# Side-chain choices in a minibinder against Q553D3

The helical site on the target, UniProt Q553D3, sets hydrophobic side chains among acidic, basic and neutral polar ones. A binder has to cover the nonpolar surface while accommodating charges of both signs around it. Here a 95-residue minibinder meets the site with a four-stranded sheet.

Target sequence: NRFKSVNELYSTELSYLNSLLILRDFYFIPMEVEARVTKLFKSEEINKVFSNLKSILQISTEITHLLEERLSVSPVKIGDIFVKFAPIFKIYVEYVNNFDKVAPQLKAMTENPQSKKFFSEQRNKSRVATDINSLLIMPVQRCPRYELLLREILKHTQEDHVEFKNIKSAYESIKDINKYINDR

Starting binder sequence: GSHVQLFIMVNGDSPEKLREFAERVIEEARKLAEKLGGKIRVEVTRTGNKLFIVITIKGLTPEEAKEIAERLKELAEELAKKLGLEVYIIEEIRK

Predicted structure:
């Protein structure tokens, strides 16, 4: 039903945000520290791995916050959030286009035993079984996932519902963004 | 206290004009944050002919947050028009 589909959008956004925070706090920031202190990594290597992750994190943080606010009020209205943010999602193009380079870069870096140890230690500290590659692909998958989630919400939103127009607009906007990202 | 976030995406075919846009908007944001005692954080991302700027200012009163958001939005829109750039702005204000 509609309630379940809207809650899934929120719960998966929160999970996505948590994954981005793990990338920032247990990988990106510590790698920048090592690049400065021990020179284990070069800034170029770090930037190739993470691309514009910080911008994506800020967007997800705001969307999560807005969804939390909207879920506390009846009737639940979330379509306008995605209509508003859809143009900004164009920044995902950079991340998606860079992604083919990420796994080879990480493989090259981990040929150094000190780097391999670093990644293992950070994974242990994060207490997440998922490796960094599995975390880094999540932004590549998120916009397509938004489309599917919004389609499901629209499917369960009656035409006379106060949110029908906004959900439909949100779905179409994200669909266009996914086409934009896919075409380049 | 209250804080404000501006998400600014600007498009153009001139790297020089994009840089001028960013520098002037960020400078005004820093000036306003300092004047009002706010803590500012700025992130800039470049992708081809696009520039994405996120400005966060914390430690403001609700009235100050609204004033800064409105003033920066107006500046960004005016400057983009003057420089022939396309701009899209989302502003969020929180307690």
């Amino acid at each position: 039903n509609r309630f379940k589909s809207v809650n899934e959008l929120y719960s998966t956004e929160l999970s996505y945000l948590n994954s981005l925070l793990i990338l920032r706090d247990f990988y990106f920031i510590p790698m920048e520290v090592e690049a400065r202190v021990t020179k284990l990594f070069k800034s170029e290597e770090i930037n190739k791995v993470f691309s514009n992750l910080k911008s994506i994190l800020q967007i997800s943080t705001e969307i999560t916050h807005l969804l939390e606010e909207r879920l506390s009020v009846s009737p639940v209205k979330i379509g306008d959030i995605f209509v508003k943010f859809a143009p900004i999602f164009k920044i995902y193009v950079e991340y998606v286009n860079n992604f083919d380079k990420v796994a080879p870069q990480l493989k090259a870096m981990t040929e150094n035993p000190q780097s391999k140890k670093f990644f293992s230690e950070q994974r242990n500290k994060s207490r997440v079984a998922t490796d960094i590659n599995s975390l880094l692909i999540m932004p590549v998958q998120r916009c397509p996932r938004y489309e599917l989630l919004l389609r499901e919400i629209l499917k369960h939103t009656q035409e006379d519902h106060v949110e029908f127009k906004n959900i439909k607009s949100a779905y179409e906007s994200i669909k266009d963004i996914n086409k934009y990202i896919n075409d380049r | 206290g209250s804080h404000v976030q501006l998400f600014i995406m600007v498009n153009g075919d001139s790297p020089e004009k994009l840089r001028e846009f960013a520098e002037r908007v960020i400078e005004e944001a820093r000036k306003l944050a300092e004047k009002l005692g706010g803590k500012i954080r700025v992130e800039v991302t470049r992708t081809g002919n696009k520039l994405f700027i996120v400005i966060t200012i914390k430690g403001l009163t609700p009235e100050e947050a609204k004033e800064i958001a409105e003033r920066l939005k107006e500046l960004a829109e005016e400057l983009a028009k003057k420089l022939g750039l396309e701009v899209y702005i989302i502003e969020e204000i929180r307690k």

All structures and binding outcomes are computed predictions, untested by experiment. Each round makes replacements in the parent sequence, the best binder up to that point, and is compared with it.

1. K50R comes out far ahead in the prediction and becomes the parent sequence. The lysine on strand 3 only grazes target Y180, whereas arginine lies against target K90, I91 and E94 and forms a salt bridge with E94. Its longer reach and broad, charged guanidinium group probably suit this mix of nonpolar and acidic surface.

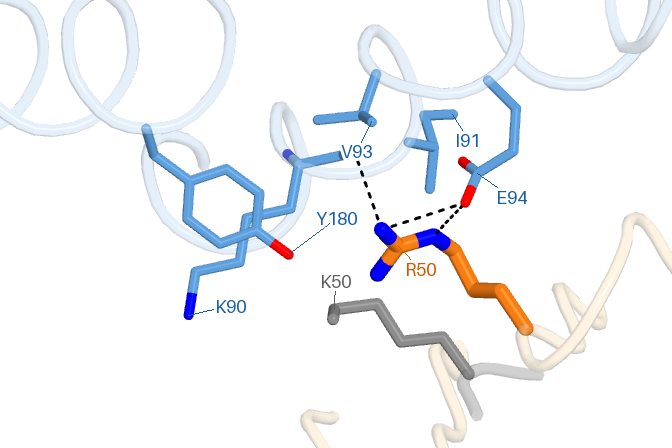
K50R with target K90, I91, V93, E94 and Y180, showing the old side chain in gray, the new one in orange and target residues in blue. These views use one predicted model apiece and draw its polar contacts as dashes; only those that persist from model to model count as bonds in the text.

2. R46D+T47H scores below the parent sequence and is dropped. On strand 2, position 46 has no stable target contact in either form. H47 keeps the threonine's contact with target E94 and adds target N52, but binder R50 loses target I91. The bulkier ring may disturb nearby packing, although the effects of the two replacements cannot be separated.

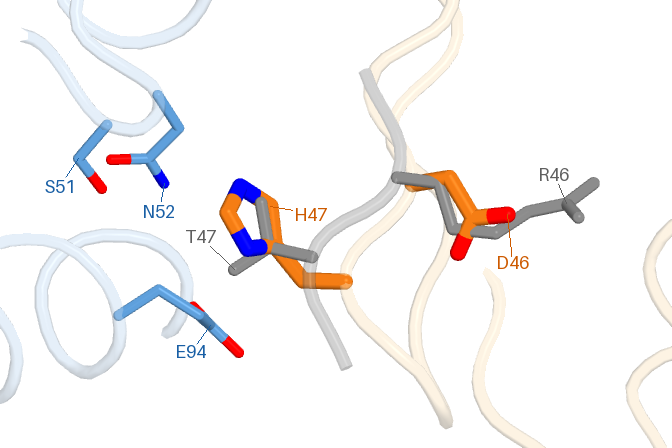
R46D+T47H with target S51, N52 and E94.

3. With Y88R+R94S, computed binding goes down sharply, and neither replacement is kept. On strand 4 of the parent sequence, Y88 rests on target P87 and I88 and hydrogen-bonds to the backbone of target K84. Binder R94 makes a salt bridge with target E62 and both touches and hydrogen-bonds to target H65. The variant cannot be placed reliably, so losing either set of contacts is only a plausible cause.

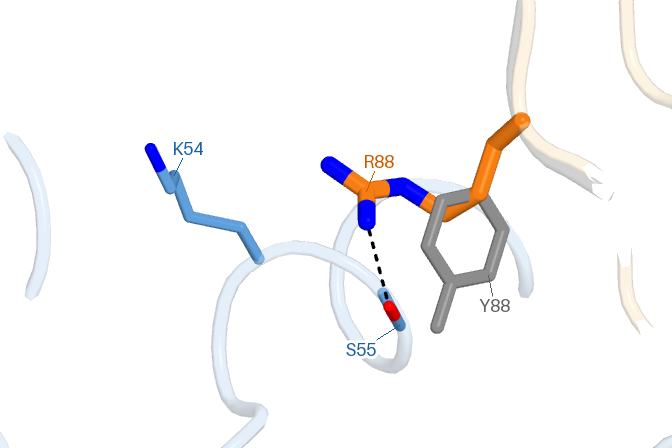
Y88R with target K54 and S55, the old binder overlaid on the new pose.

4. H3R+R46E is superior by the score, and both replacements carry forward. H3, on strand 1, has no steady partner, while R3 reaches target E62 to form a salt bridge. Position 46 still makes no lasting contact. The new charge pair is a possible explanation, but reversing the charge at 46 could also matter, and neither is tested alone.

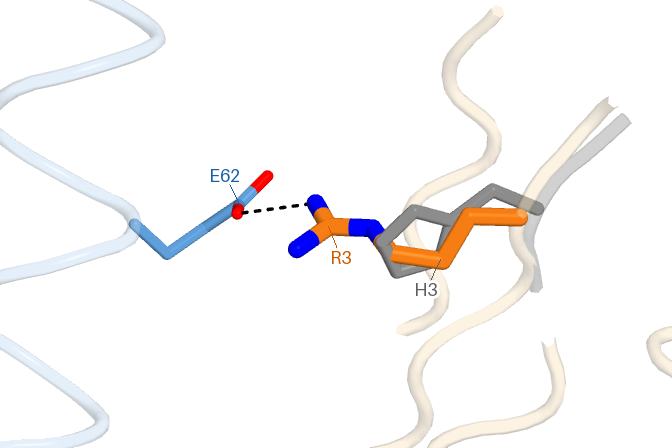
H3R with target E62.

5. M9V+T47W falls far behind in the prediction and is set aside. M9, on strand 1, lies against target I88, K90 and I91, and binder T47 touches target E94. No dependable placement emerges for the variant. Valine may be too short to reach the isoleucines, tryptophan may crowd its surroundings, or both.

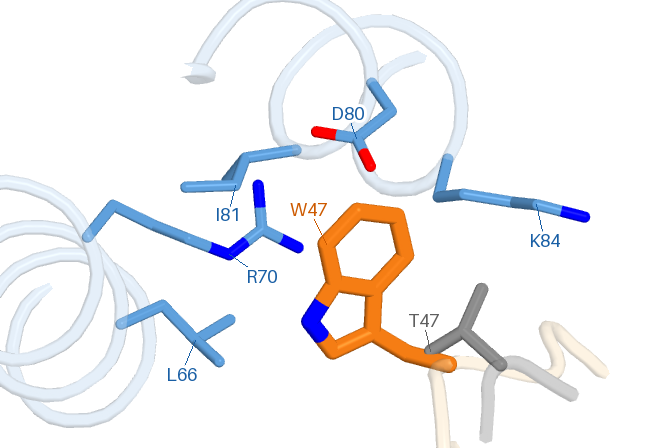
T47W with target L66, R70, D80, I81 and K84, the old binder overlaid on the new pose.

6. R3Y scores about level with the parent sequence, which keeps R3. Tyrosine gives up the salt bridge to target E62 and only brushes target H65. Elsewhere, binder R50 gains a hydrogen bond to the backbone of target K90, binder R94 takes over from E92 against target L66, and binder E43 loses its salt bridge to target K54. These changes may offset one another, and the charge pair at position 3 appears dispensable here.

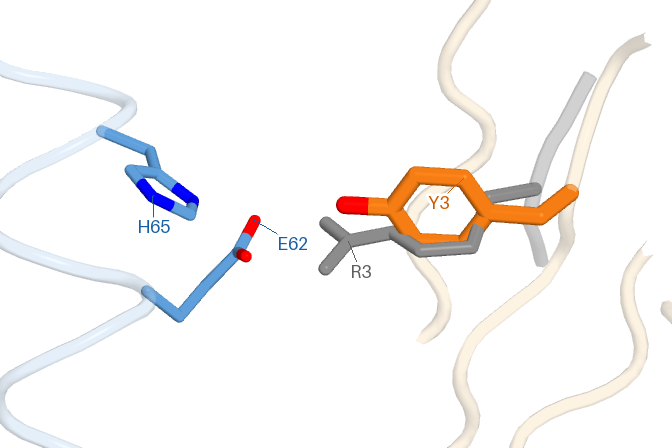
R3Y with target E62 and H65.

7. Y88R alone is far inferior by the score and is discarded. The tyrosine covers target P87 and I88 and bonds to the backbone of target K84, while the arginine variant has no trustworthy pose. This replacement is therefore enough for a large predicted loss even with binder R94 intact. A flat aromatic ring probably suits the nonpolar patch better than a flexible cation, particularly near target lysines.

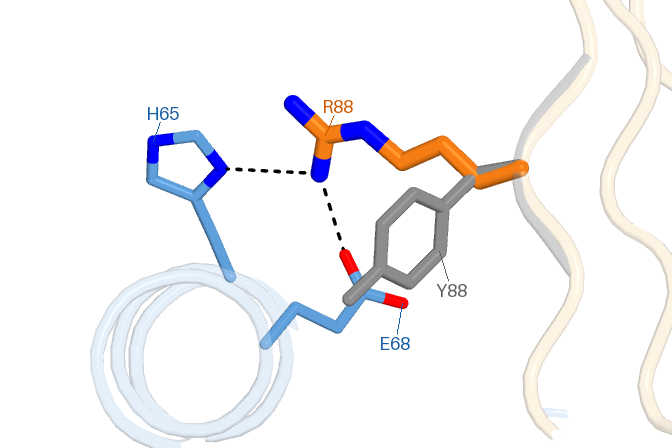
Y88R with target H65 and E68, the old binder overlaid on the new pose.

8. E92V sends computed binding steeply down, so E92 stays. This strand 4 glutamate touches target E62 and L66 and forms a salt bridge with target K84. Valine removes a negative charge close to target E62, but also removes the partner for that lysine, and the variant's placement is uncertain. The salt bridge may be worth more than the repulsion costs.

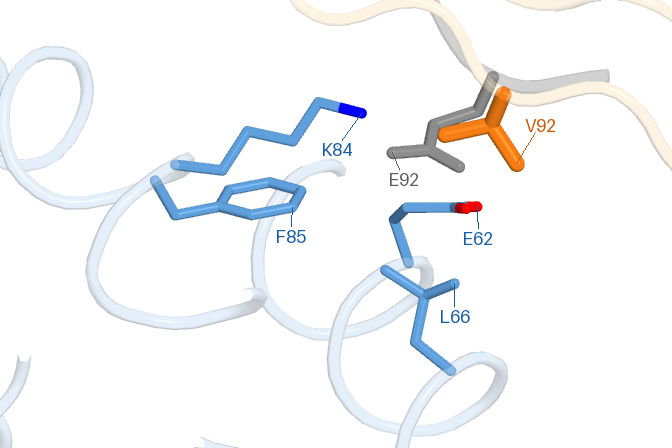
E92V with target E62, L66, K84 and F85.

9. E92M scores far below the parent sequence and is not kept. Methionine is longer and more flexible than valine and could in principle cover target L66, but it cannot reproduce the glutamate's pairing with target K84. Again there is no reliable pose to inspect. Together, the two results suggest that the missing charge matters more than side-chain shape.

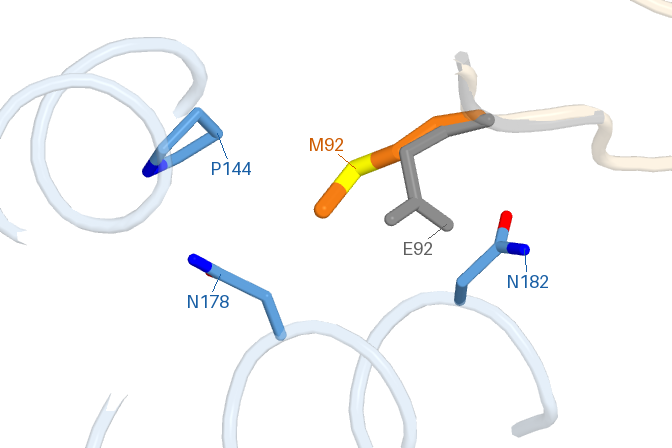
E92M with target P144, N178 and N182, the old binder overlaid on the new pose.

10. N11E+T47D is far superior by the score and gives the new parent sequence. On strand 1, N11 has no steady contact, whereas E11 forms a salt bridge with target K90. Position 47 leaves target E94, and the aspartate settles against target N52 and K54, hydrogen-bonding to both the backbone and side chain of target S55. The pose also shifts: binder R3 switches from target E62 to E69, binder Q5 bonds to target E62, and binder F7 reaches target F85. Binder M9 loses target K90, and binder E43 loses target K54. Both new carboxylates seem well matched to their basic or hydrogen-donating neighbours, but neither can be credited alone.

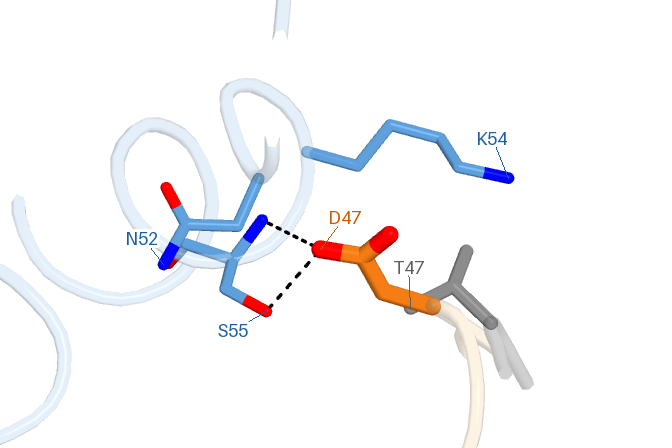
T47D with target N52, K54 and S55, the old binder overlaid on the new pose.

11. Y88W leaves computed binding essentially unchanged, and Y88 is retained. In the shifted pose, tyrosine lies against target P87, I88 and K90, and tryptophan keeps the latter two. Binder E91 gains a backbone hydrogen bond to target K84, while binder R50 meets target S55 but also nears the like charge of target K90. Set beside the arginine result, this suggests that either aromatic ring supplies the surface needed here.

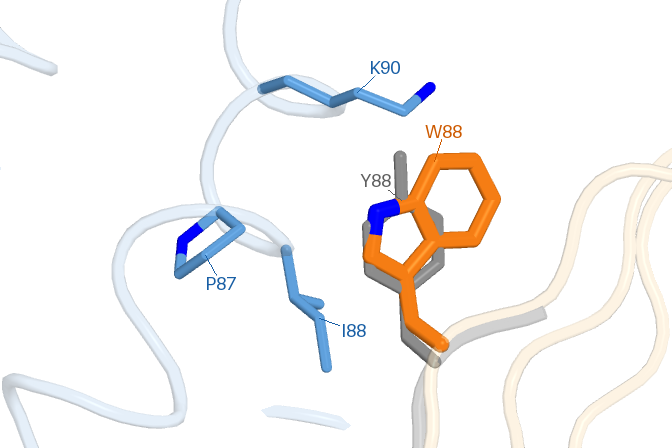
Y88W with target P87, I88 and K90.

12. Q5K comes out about even in the prediction and is not adopted. On strand 1, the glutamine's hydrogen bond to target E62 gives way to a lysine salt bridge and close contact with the same residue. Binder I90, however, loses touch with target I88. That loss, or the cost of taking water away from the charges, may cancel any benefit.

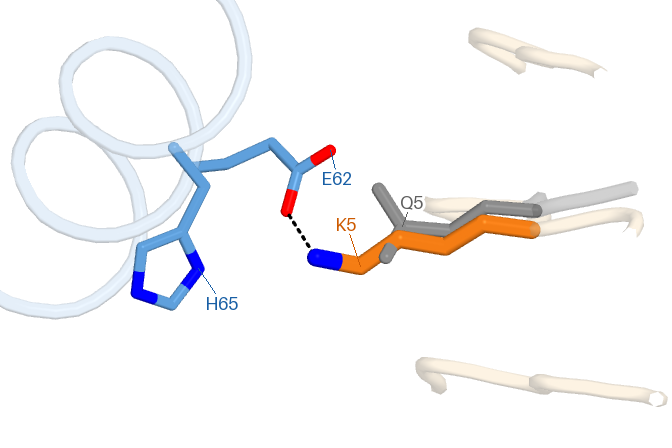
Q5K with target E62 and H65.

13. Q5N is slightly inferior by the score, leaving the parent sequence as it is. Asparagine preserves the hydrogen bond to target E62 with a side chain one methylene shorter, and binder E92 now sits near the like charge of target D80. The shorter reach or this repulsion could account for the small decline.

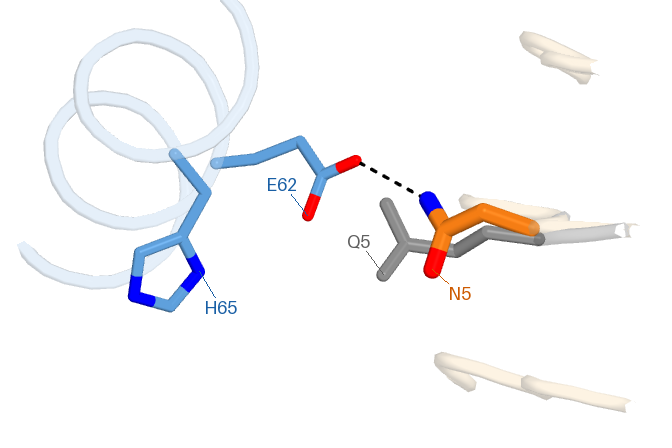
Q5N with target E62 and H65.

14. Q5R comes out slightly ahead in the prediction and is carried forward. Where glutamine offers a hydrogen bond to target E62, arginine forms a salt bridge, and it also leans on target H65 and hydrogen-bonds to it. Since lysine makes the salt bridge without a gain, the modest advantage probably comes from engaging the histidine as well.

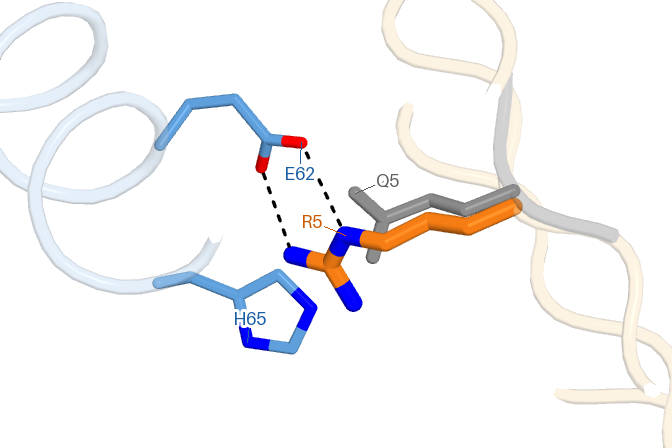
Q5R with target E62 and H65.

15. With E92L, computed binding goes down, and the glutamate remains. In this parent sequence, E92 touches target L66 and pairs with target R70, despite lying near target E69. Leucine keeps only the L66 contact. Binder R5 also loses target H65, and binder E86 loses its salt bridge to target K90. Meanwhile, binder F7 gains target I88, and binder R50 pairs with target E94 while approaching the like charge of target K90. As with valine and methionine, a nonpolar side chain seems a poor substitute for an acid with a basic partner.

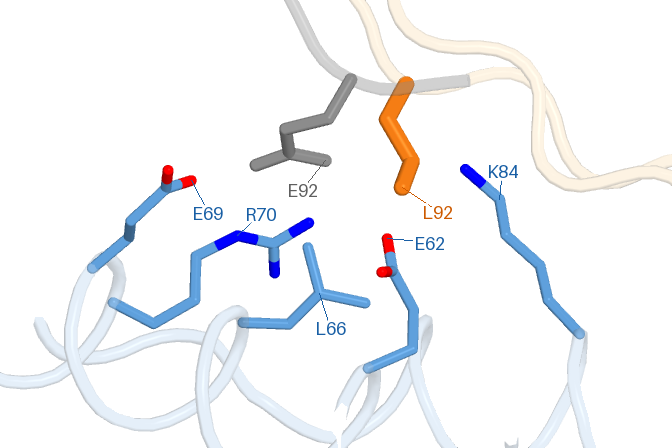
E92L with target E62, L66, E69, R70 and K84.

The best design overall carries H3R+Q5R+N11E+R46E+T47D+K50R. It scores far above the starting binder, and its interface is predicted with confidence.

Final binder sequence: GSRVRLFIMVEGDSPEKLREFAERVIEEARKLAEKLGGKIRVEVTEDGNRLFIVITIKGLTPEEAKEIAERLKELAEELAKKLGLEVYIIEEIRK

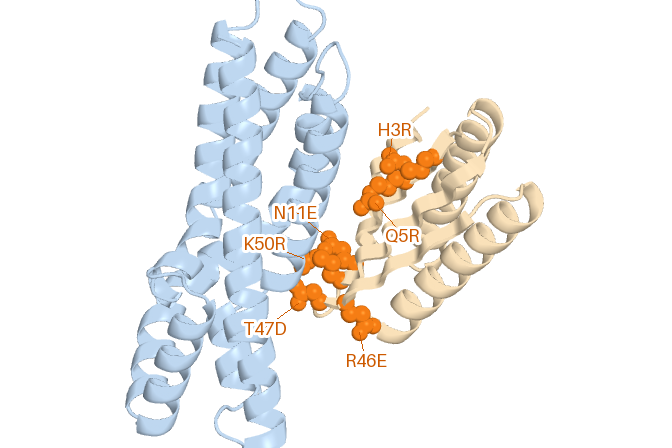
The final complex, with the target in pale blue, the binder in pale orange and side chains that differ from the start as orange spheres.

The predictions favor a nonpolar centre in which binder F7, M9, F52, Y88 and I90 cover target I59, F85, P87, I88 and I91. Position 88 does about equally well with tyrosine or tryptophan. The case for the other central residues rests mainly on their modelled contacts, since none is replaced alone.

Around that centre, the predictions favor side chains matched to the local charge. Binder arginines at 3, 5 and 94 face target E62 and E69, although tyrosine is tolerated at 3 in the earlier pose. Binder glutamates at 11 and 86 pair with target K90, and the one at 92 pairs with target R70. Aspartate at 47, favored together with E11, accepts hydrogen bonds from target S55. Arginine at 50 is strongly preferred to lysine, and in the final model it engages target S55 and I91 without its earlier salt bridge.

The clearest things to avoid, by these predictions, are arginine at binder position 88 and a nonpolar residue at 92, even though the glutamate there sits near a like charge. Rings at 47 and valine at 9 are also suspect, but that evidence comes only from paired replacements.